Stepwise mutations in a nanobody against UPF0237 protein E7000_07055

The target is UPF0237 protein E7000_07055, a bacterial protein, and the binder is a nanobody (VHH).

Target sequence: MRCVLSVLGKDITGIVARVATTLAESGANIVDIRQSLLGEIFSMTMIVDLDEATAGFNEVQERLDGDAEALGVQIKLQREDLFLSMYKI
Starting binder sequence: QVQLVESGGGLVQVGGSLRLSCVVSGSIDSILLMGWYRQAPGKRREMVADIDSSGYTIYAGSVKGRFTISRDNAKKTSYLQMNNVKPEDTGVYYCRLISNKEYWGQGTQVTVSS

Folding the sequences together gives this model.
Amino acid sequence: MRCVLSVLGKDITGIVARVATTLAESGANIVDIRQSLLGEIFSMTMIVDLDEATAGFNEVQERLDGDAEALGVQIKLQREDLFLSMYKI
Amino acid sequence: QVQLVESGGGLVQVGGSLRLSCVVSGSIDSILLMGWYRQAPGKRREMVADIDSSGYTIYAGSVKGRFTISRDNAKKTSYLQMNNVKPEDTGVYYCRLISNKEYWGQGTQVTVSS
């Protein structure tokens, strides 16, 4: 299942490492990453492929919610097909 | 065209040391994260260590204090220094790289003999 993972926060230290570790331990692959830093505001968007046999969408979301709390950032996981359909005209 | 080549694996005695290297070849943008994972026969792949571009490191609890990850950005290389190795450290060690996407190496065998 392909998903969009978004991060928004103030301090970039350790965000990629922690999120990427959670994804790898969940059996997810990272397909693409975009990130930017505007002053102290960090944003990152990932395209990820989940392996539902290893961890389903809700389980990965719960793990990422734990990361968000520990890092003091916002993390959002969305299915790509639902994400893209919202923007079609 | 991006390849990750691990080296330094082999046989090591309990309590000994081994140094793994992962060299990145090919055209690649900024490297956000370099890391090492391992898998023993019949077990799940597990994280061993990660290091980001700022030098922030994460270690698995089972290797903390014994293993050290480092990176040389000029050489596009990561190193895993394995000290005081234990039988539990036996497995195939995979290099992982994150830049514009995730890349994995082929793996190198580490065998800890008692």
């Amino acid at each position: 299942m392909r998903c969009v993972l978004s991060v928004l926060g103030k301090d970039i230290t350790g965000i990629v490492a922690r999120v990427a570790t959670t994804l790898a331990e969940s059996g997810a692959n990272i397909v693409d990453i975009r990130q930017s830093l505007l002053g102290e505001i960090f944003s990152m968007t990932m395209i990820v492929d989940l392996d539902e046999a290893t961890a389903g969408f809700n389980e990965v979301q719960e793990r990422l919610d734990g990361d968000a709390e520990a890092l003091g950032v916002q993390i959002k996981l969305q299915r790509e097909d639902l994400f893209l359909s919202m923007y079609k005209i | 065209q991006v390849q990750l080549v691990e080296s330094g694996g082999g046989l090591v005695q309990v309590g000994g040391s081994l140094r793994l290297s992962c060299v990145v070849s090919g055209s690649i943008d900024s490297i956000l994260l370099m890391g090492w994972y391992r898998q023993a026969p019949g077990k799940r792949r597990e994280m061993v260590a990660d290091i980001d571009s700022s030098g922030y490191t994460i270690y698995a609890g089972s290797v903390k204090g014994r293993f050290t990850i480092s990176r040389d950005n000029a050489k596009k290389t990561s190193y895993l220094q394995m000290n005081n190795v234990k039988p539990e450290d036996t497995g195939v060690y995979y290099c992982r790289l994150i830049s514009n996407k995730e890349y994995w190496g082929q793996g190198t065998q580490v065998t800890v003999s008692s």

Everything below, structures and outcomes alike, comes from computational prediction; nothing was measured, and whether any of these designs really binds is unknown.

1. The starting nanobody is the first reference, meaning the best design so far. Step 1 tries L32Y/S99A. Binder L32, in CDR1, packs against target Q35, while binder S99, in CDR3, makes only slight contact with target I33. The double mutant underperforms the reference in silico by a wide margin, so the reference stays. The model finds no reliable placement for Y32 or A99. One possible reason is that tyrosine is bulkier and more polar than leucine, but the pair was not separated.

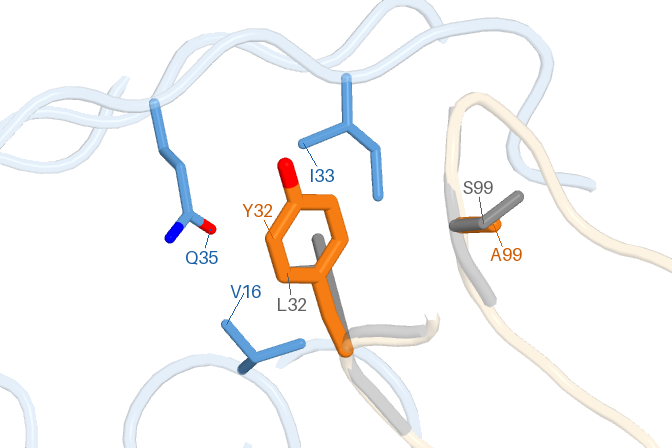
Close-up of L32Y/S99A overlaid on the reference pose, with target V16, I33 and Q35; old side chains are gray, new ones orange and target residues blue. These views use one predicted model apiece and draw its polar contacts as dashes; the text follows the consensus of the predictions, so the two can differ.

2. Next comes I98D/K101R, both in CDR3. Binder I98 lightly touches target A20, I30 and I33, and binder K101 brushes target I30, V31 and D32. In silico this variant falls far behind the reference and is dropped. Neither new side chain has a dependable modelled position. K101R keeps its positive charge, so the likelier problem is I98D, which places a charged group beside hydrophobic target residues.

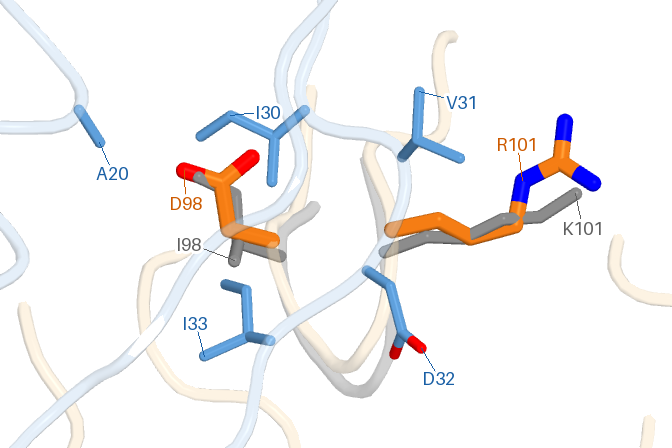
Close-up of I98D/K101R overlaid on the reference pose, with target A20, I30, V31, D32 and I33.

3. Step 3 is D52E/N100R. Binder D52, in CDR2, only grazes target G14. Binder N100, in CDR3, pairs backbone to backbone with target I33. The double mutant outperforms the reference in silico, and both mutations are carried forward. The E52 side chain now hydrogen-bonds to the backbone of target G14, V16 and A17, and packs on G14 and A17. R100 keeps the backbone pairing with I33, though it sits near the like-charged target R34. Elsewhere, binder M47 gains a backbone hydrogen bond to target E25, and binder W104 packs on target A24. The longer acidic side chain at 52 probably helps by reaching more of the target, but N100R was not tested apart from it.

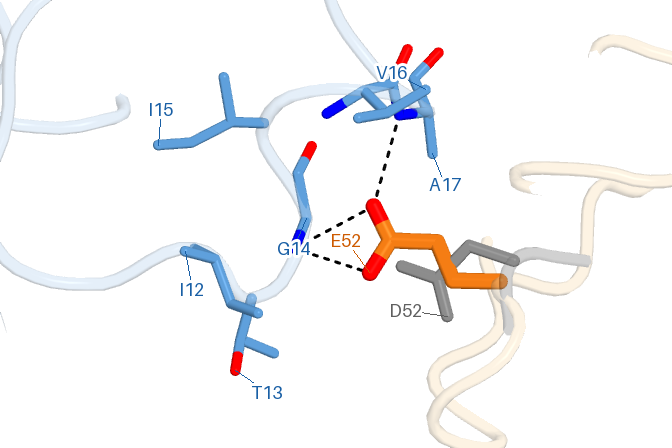
Close-up of D52E, with target I12, T13, G14, I15, V16 and A17.

4. The mutations here are R96I/I98F, again in CDR3. In the reference, the binder R96 side chain hydrogen-bonds to the backbone of target A20 and packs on that residue, while binder I98 packs on target I33. The result is a steep in silico loss, and the reference is unchanged. No trustworthy pose emerges for I96 or F98. Phenylalanine is larger than isoleucine and may crowd the site, but this pair cannot show which mutation does the damage.

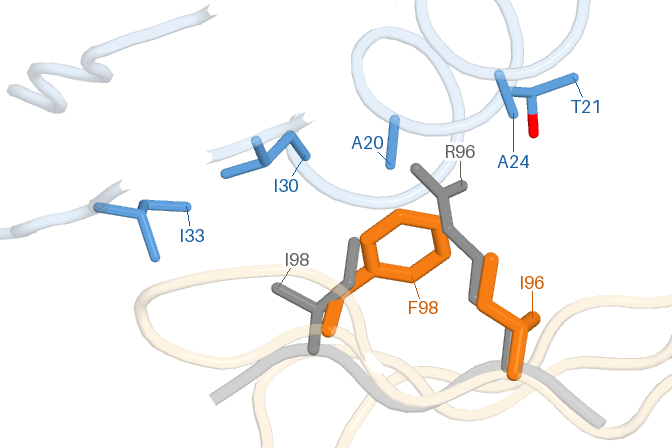
Close-up of R96I/I98F overlaid on the reference pose, with target A20, T21, A24, I30 and I33.

5. Step 5 is a single mutation, E52Q. Binder E52 is the CDR2 residue whose side chain hydrogen-bonds to the backbone of target G14, V16 and A17. E52Q underperforms the reference badly in silico and is not kept. The modelled contacts of Q52 are too uncertain to read. Since glutamine is nearly the same size as glutamate and differs mainly in lacking the negative charge, that charge probably matters here.

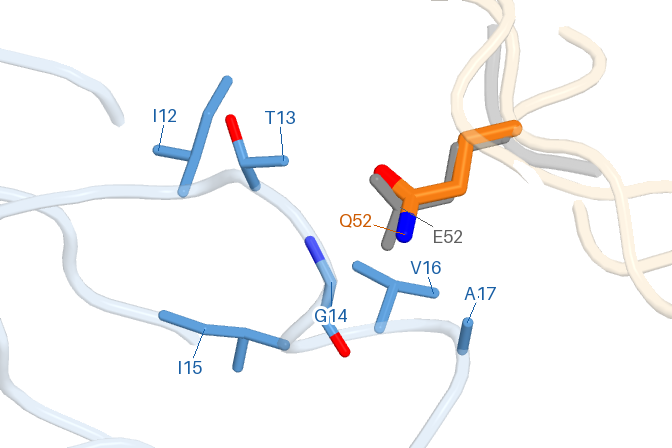
Close-up of E52Q overlaid on the reference pose, with target I12, T13, G14, I15, V16 and A17.

6. L32A/S99P returns to two earlier positions. Binder L32 now packs on target I33 as well as Q35, and binder S99 still touches I33 only lightly. This variant underperforms in silico, plainly though not as drastically as E52Q, and the reference stays. A32 merely skims target V16 and Q35, P99 keeps a slight contact with I33, and the backbone hydrogen bond from binder M47 to target E25 disappears. Alanine's smaller hydrophobic surface is a reasonable explanation, with the caveat that S99P came along.

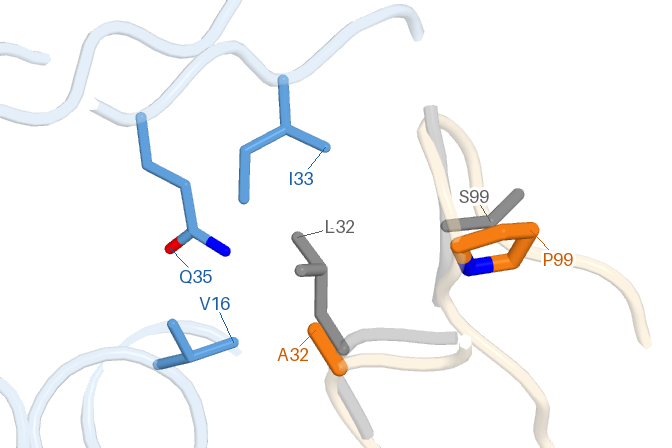
Close-up of L32A/S99P, with target V16, I33 and Q35.

7. Step 7 changes two neighbors in CDR1, L32N/L33E. Binder L32 packs on target I33 and Q35, and binder L33 packs on target A17. The double mutant does far worse than the reference in silico, so neither mutation is retained. The prediction gives no firm position for N32 or E33. Both replacements put polar or charged groups where hydrophobic side chains had packed, which likely disfavors this contact.

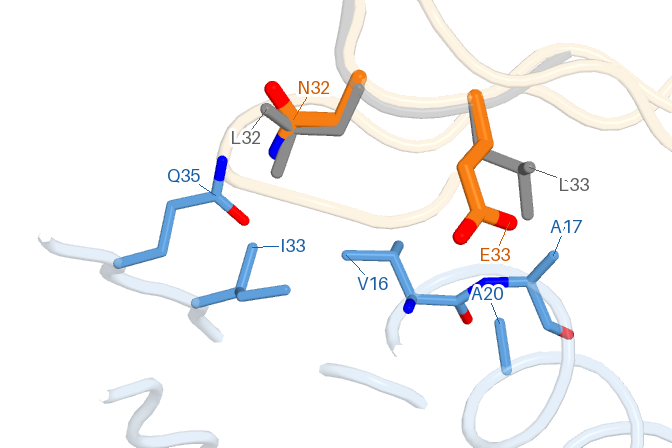
Close-up of L32N/L33E overlaid on the reference pose, with target V16, A17, A20, I33 and Q35.

8. L32M/E102D pairs a CDR1 mutation with one in CDR3. Binder L32 has the same packing as before, on target I33 and Q35, and binder E102 packs on target N29 and I30. In silico the pair outperforms the reference, and both mutations become part of it. M32 keeps the contacts of L32. D102 pairs backbone to backbone with target I30, and its side chain also hydrogen-bonds to the I30 backbone and packs on that residue. The shorter acid may fit this edge better, but the gain belongs to the pair, since neither mutation was tried alone.

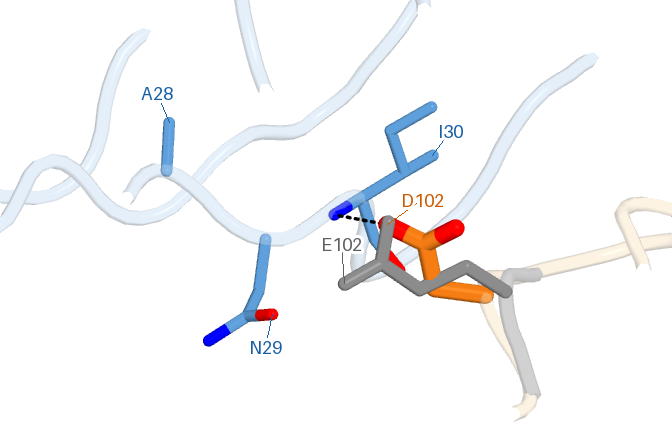
Close-up of E102D, with target A28, N29 and I30.

9. Step 9 tests Y56V/D102G. Binder Y56, in CDR2, packs on target T13 and G14; binder D102 has the I30 contacts just described. The variant trails the reference by a large margin in silico and is discarded. V56 makes no lasting contact with the target, and G102 retains only the backbone pairing with I30. Binder M32 gains packing on target V16, but E52 loses its packing on G14 and its hydrogen bond to the V16 backbone, and R96 loses its bond to the A20 backbone. Both replacements have less side chain to offer, which fits the thinner interface.

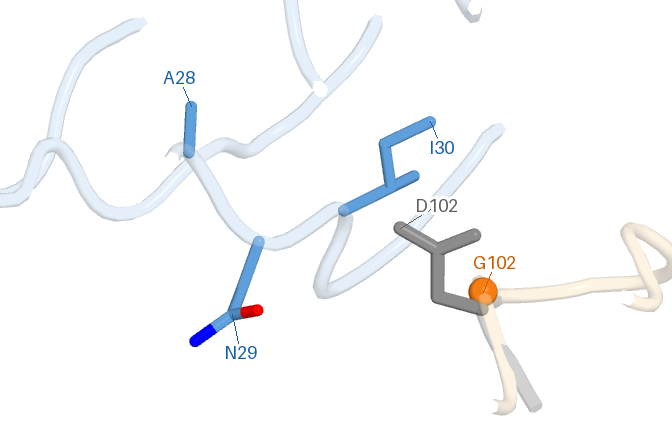
Close-up of D102G, with target A28, N29 and I30.

10. M32L/S99T is a conservative pair. Binder M32 packs on target I33 and Q35, and binder S99 lightly touches I33. Even so, it underperforms the reference in silico by a wide margin, and M32 and S99 stay. Neither new residue is placed with confidence. The contacts don't explain this result: leucine at 32 was present in earlier references, and threonine is only slightly larger than serine.

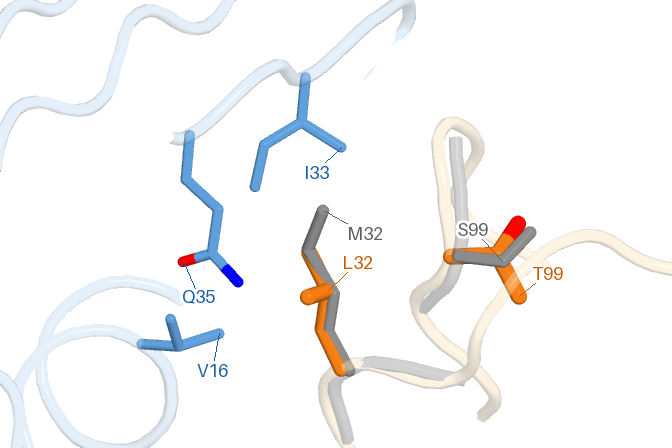
Close-up of M32L/S99T overlaid on the reference pose, with target V16, I33 and Q35.

11. The mutations in step 11 are L33W/R100E. Binder L33 packs on target A17, and binder R100 pairs through its backbone with target I33 while sitting close to target R34. In silico, the change is strongly unfavorable and the reference holds. W33 and E100 both lack a clear modelled pose. Glutamate should suit nearby R34 better on charge alone, so the much larger tryptophan at 33 is the more plausible culprit, though this is not isolated.

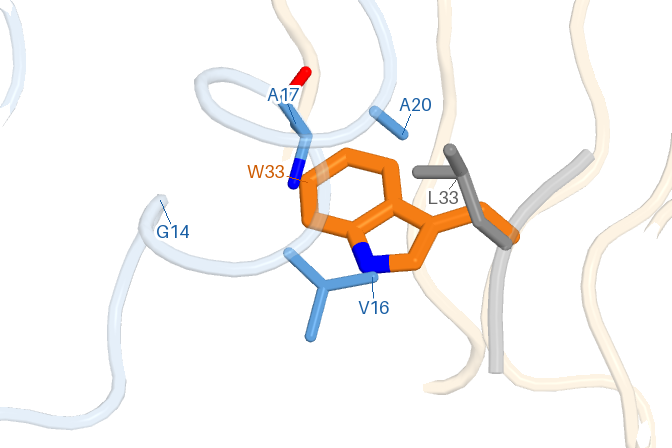
Close-up of L33W overlaid on the reference pose, with target G14, V16, A17 and A20.

12. Step 12 changes four CDR3 residues at once, R96Q/I98N/S99L/D102A. In the reference, the binder R96 side chain bonds to the target A20 backbone, I98 packs on I33, S99 touches I33 slightly, and D102 holds I30 through both backbone and side chain. The quadruple mutant is far weaker than the reference in silico and goes no further. None of the four new residues can be positioned reliably. Losing the hydrophobic side chain at 98 and the acid at 102 could each contribute, but the set gives no way to apportion blame.

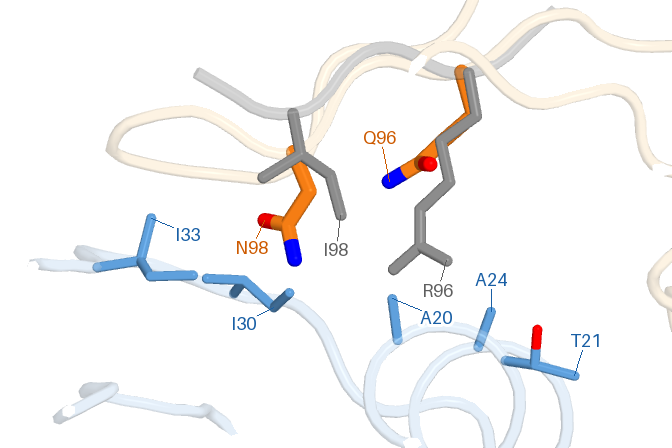
Close-up of R96Q/I98N overlaid on the reference pose, with target A20, T21, A24, I30 and I33.

13. L33I/E52F follows. Binder L33 packs on target A17, and the binder E52 side chain hydrogen-bonds to the backbone of target G14, V16 and A17. This pair also underperforms heavily in silico, leaving the reference as it was. The model does not settle on a convincing arrangement for I33 or F52. Phenylalanine has neither the charge of glutamate nor a side-chain group to hydrogen-bond to that backbone, a likely cost even if L33I is harmless.

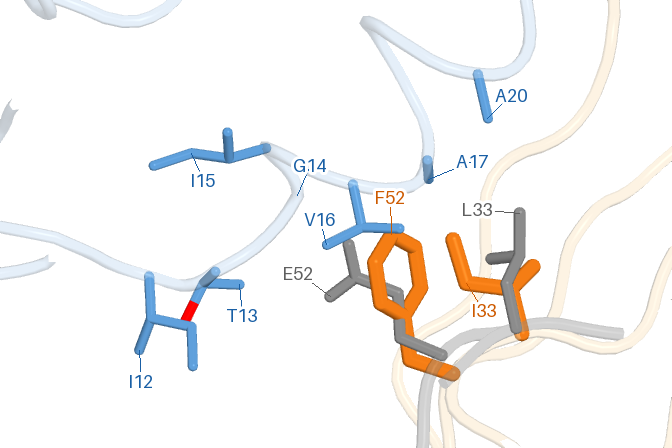
Close-up of L33I/E52F overlaid on the reference pose, with target I12, T13, G14, I15, V16, A17 and A20.

14. Step 14 combines E52D/R96H/S99R/D102N. The binder residues being replaced are the E52 and D102 side chains that bond to target backbone, R96 on target A20, and S99 with its light touch on I33. The combination is much worse than the reference in silico and is rejected. The whole binder shifts: D52 now grazes target Q35, H96 grazes A17, R99 finds nothing steady, and N102 hydrogen-bonds to T21 and to the A17 backbone. Binder M32 loses Q35, Y37 loses A24, and R44 moves away from the like-charged target R63. The lost packing fits the poor result, but no single mutation can be held responsible.

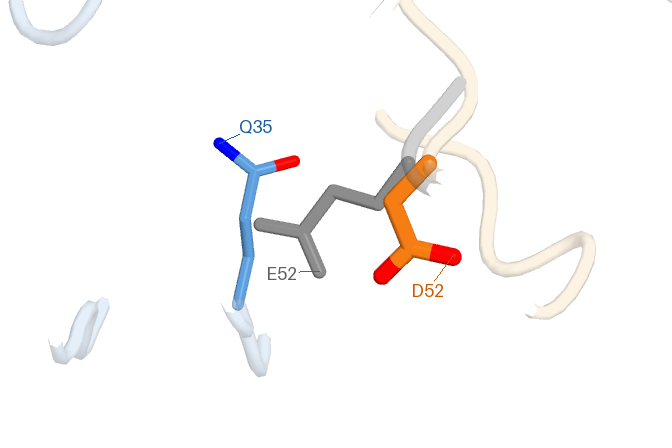
Close-up of E52D, with the old binder laid onto the new pose, and target Q35.

15. R96N is tested alone. Binder R96 uses its side chain to hydrogen-bond to the backbone of target A20, and it also packs there. The mutation outperforms the reference in silico and is carried forward. N96 itself has no steady contact with the target. Meanwhile, binder D102 gains a hydrogen bond to target N29 and packs on it, M47 packs on target E25, and E52 loses its bond to the V16 backbone. The credit belongs to R96N, but its own contacts don't explain the gain; a smaller, uncharged side chain may simply be easier to accommodate.

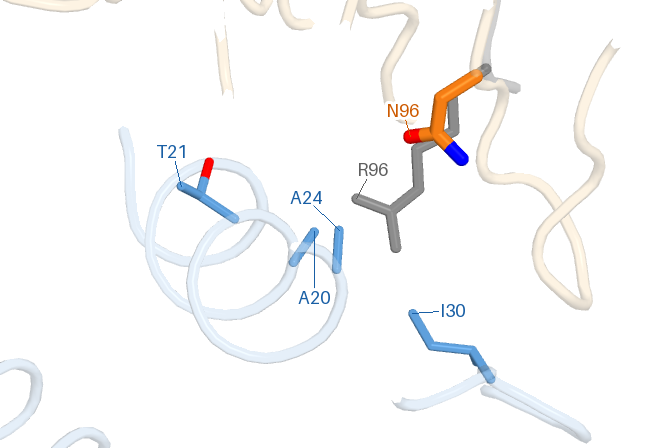
Close-up of R96N, with target A20, T21, A24 and I30.

16. Step 16 is Y56R/D102E. Binder Y56 packs on target T13 and G14. Binder D102 contacts target N29 and I30, with hydrogen bonds to both. The double mutant drops far below the reference in silico, and both original residues remain. R56 and E102 have no well-defined contacts in the model. Glutamate keeps the charge but is longer than aspartate, which may upset the close fit at 102; the arginine at 56 could equally be at fault.

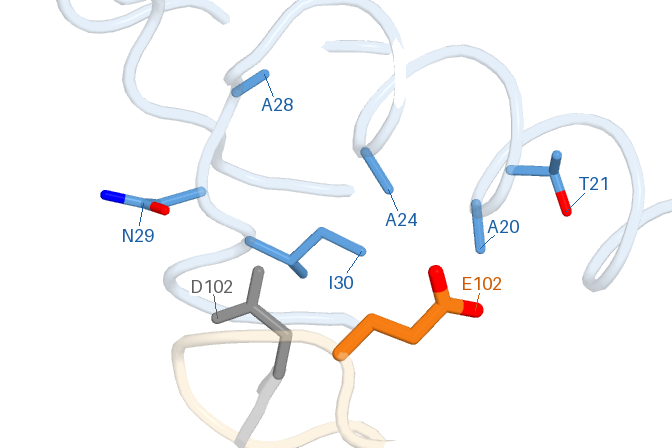
Close-up of D102E, with target A20, T21, A24, A28, N29 and I30.

17. I28V/D50L/Y56Q/I58T touches CDR1 once and CDR2 three times. Binder I28 has no steady target contact, D50 hydrogen-bonds to target T21, Y56 packs on T13 and G14, and I58 packs on A17. Together the four mutations outperform the reference in silico, and all are kept. L50 now packs on A17, Q56 packs on T13, and V28 and T58 make no steady contact. Binder M47 loses its packing on E25, and E52 loses its hydrogen bonds to the G14 and A17 backbone. Hydrophobic L50 against A17 is a sensible source of the gain, but the other three mutations may share in it.

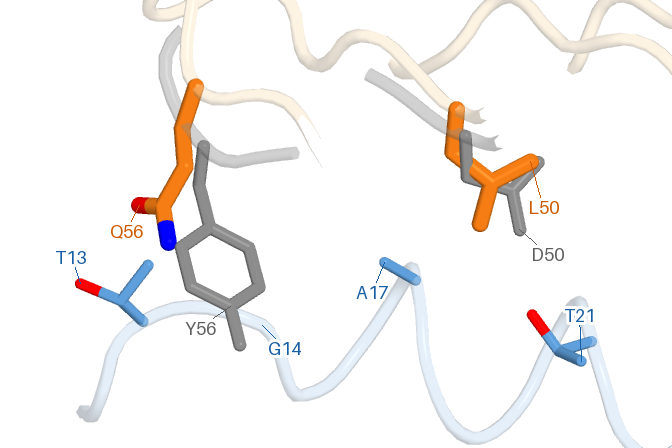
Close-up of D50L/Y56Q, with target T13, G14, A17 and T21.

18. Step 18 tries E52D alone. In the current reference, binder E52 has only light contact with target T13, G14 and A17. In silico the mutant is on a par with the reference, so E52 is kept. D52 makes no steady contact, while binder R100 gains a salt bridge with target D32 and D102 a hydrogen bond to N29. The negative charge is preserved and E52 was contributing few contacts, which fits the near-neutral outcome.

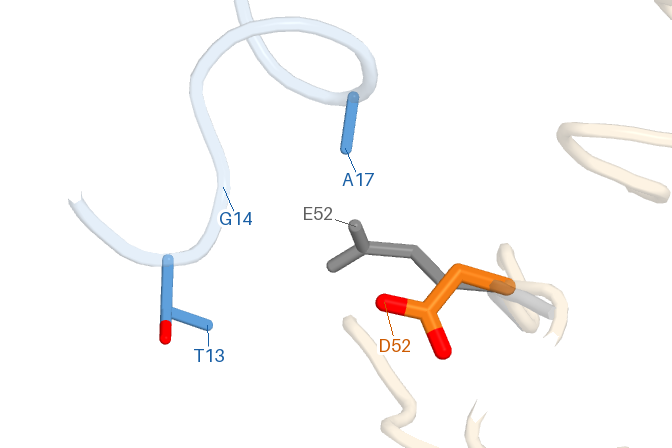
Close-up of E52D, with target T13, G14 and A17.

19. The last step is L33I/L50Y/E52S/S99T. Binder L33 and L50 both pack on target A17, E52 lies lightly against T13, G14 and A17, and S99 barely reaches I33. The variant underperforms the reference in silico by a wide margin, and none of its mutations are kept. All four new residues lack a credible pose. Serine removes the negative charge at 52, one likely contributor among several.

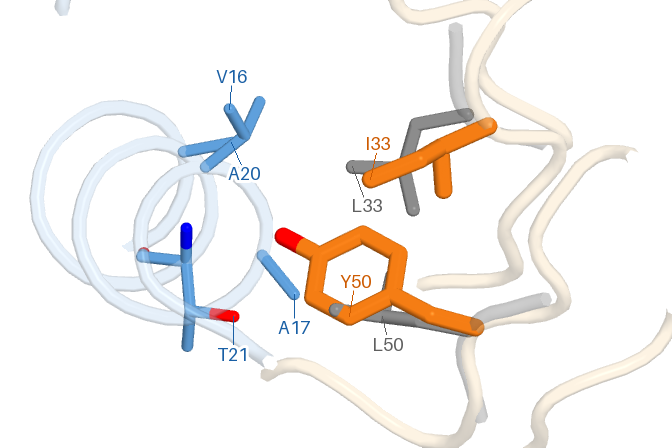
Close-up of L33I/L50Y overlaid on the reference pose, with target V16, A17, A20 and T21.

The best design is therefore the one from step 17, predicted to be far better than the start. It carries I28V, L32M, D50L, D52E, Y56Q, I58T, R96N, N100R and E102D.

Final binder sequence: QVQLVESGGGLVQVGGSLRLSCVVSGSVDSIMLMGWYRQAPGKRREMVALIESSGQTTYAGSVKGRFTISRDNAKKTSYLQMNNVKPEDTGVYYCNLISRKDYWGQGTQVTVSS

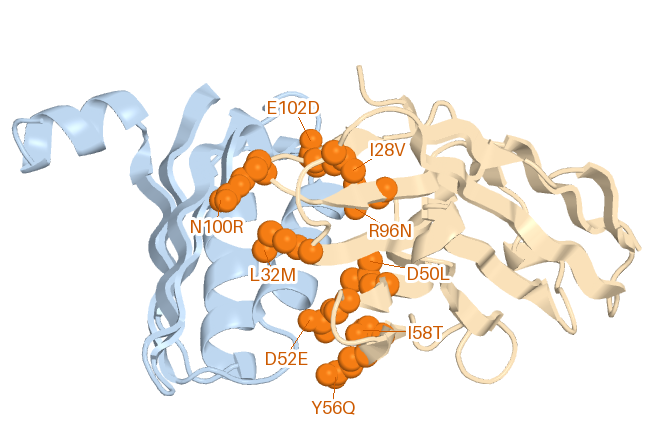
The whole final complex, with the target in pale blue, the binder in pale orange and the side chains that differ from the start as orange spheres.

What this target wants from a binder, as far as the predictions go, is a hydrophobic patch flanked by well-placed polar contacts. Binder L33 and L50 pack on target A17, and M32 covers V16, I33 and Q35. The predictions favor leucine at 33, where isoleucine, tryptophan and glutamate all appear only in losing combinations. At 32 they favor leucine or methionine over alanine, asparagine or tyrosine, again with partner mutations present.

Position 52 favors a negative charge: glutamine fails alone, while aspartate and glutamate come out level in the final background. Aspartate is the best-supported choice at 102, where it holds target N29 and I30, although it was never isolated from other changes. At 96, asparagine beats arginine in a clean single test, a reminder that removing a visible contact can help. Isoleucine at 98 packs on I30, and every replacement tried there came in a losing set. The same is true of S99, so both are best left alone.

R100 pairs through its backbone with I33, and K101 packs on V31. The unchanged framework also contributes: Y37 and W104 pack on A24, M47 packs on T21, R45 hydrogen-bonds to the A24 backbone, and R44 forms a salt bridge with E59. The predictions advise against polar or oversized side chains in the A17 patch, loss of the charge at 52, and changing several contact residues at once when the aim is to learn which one matters.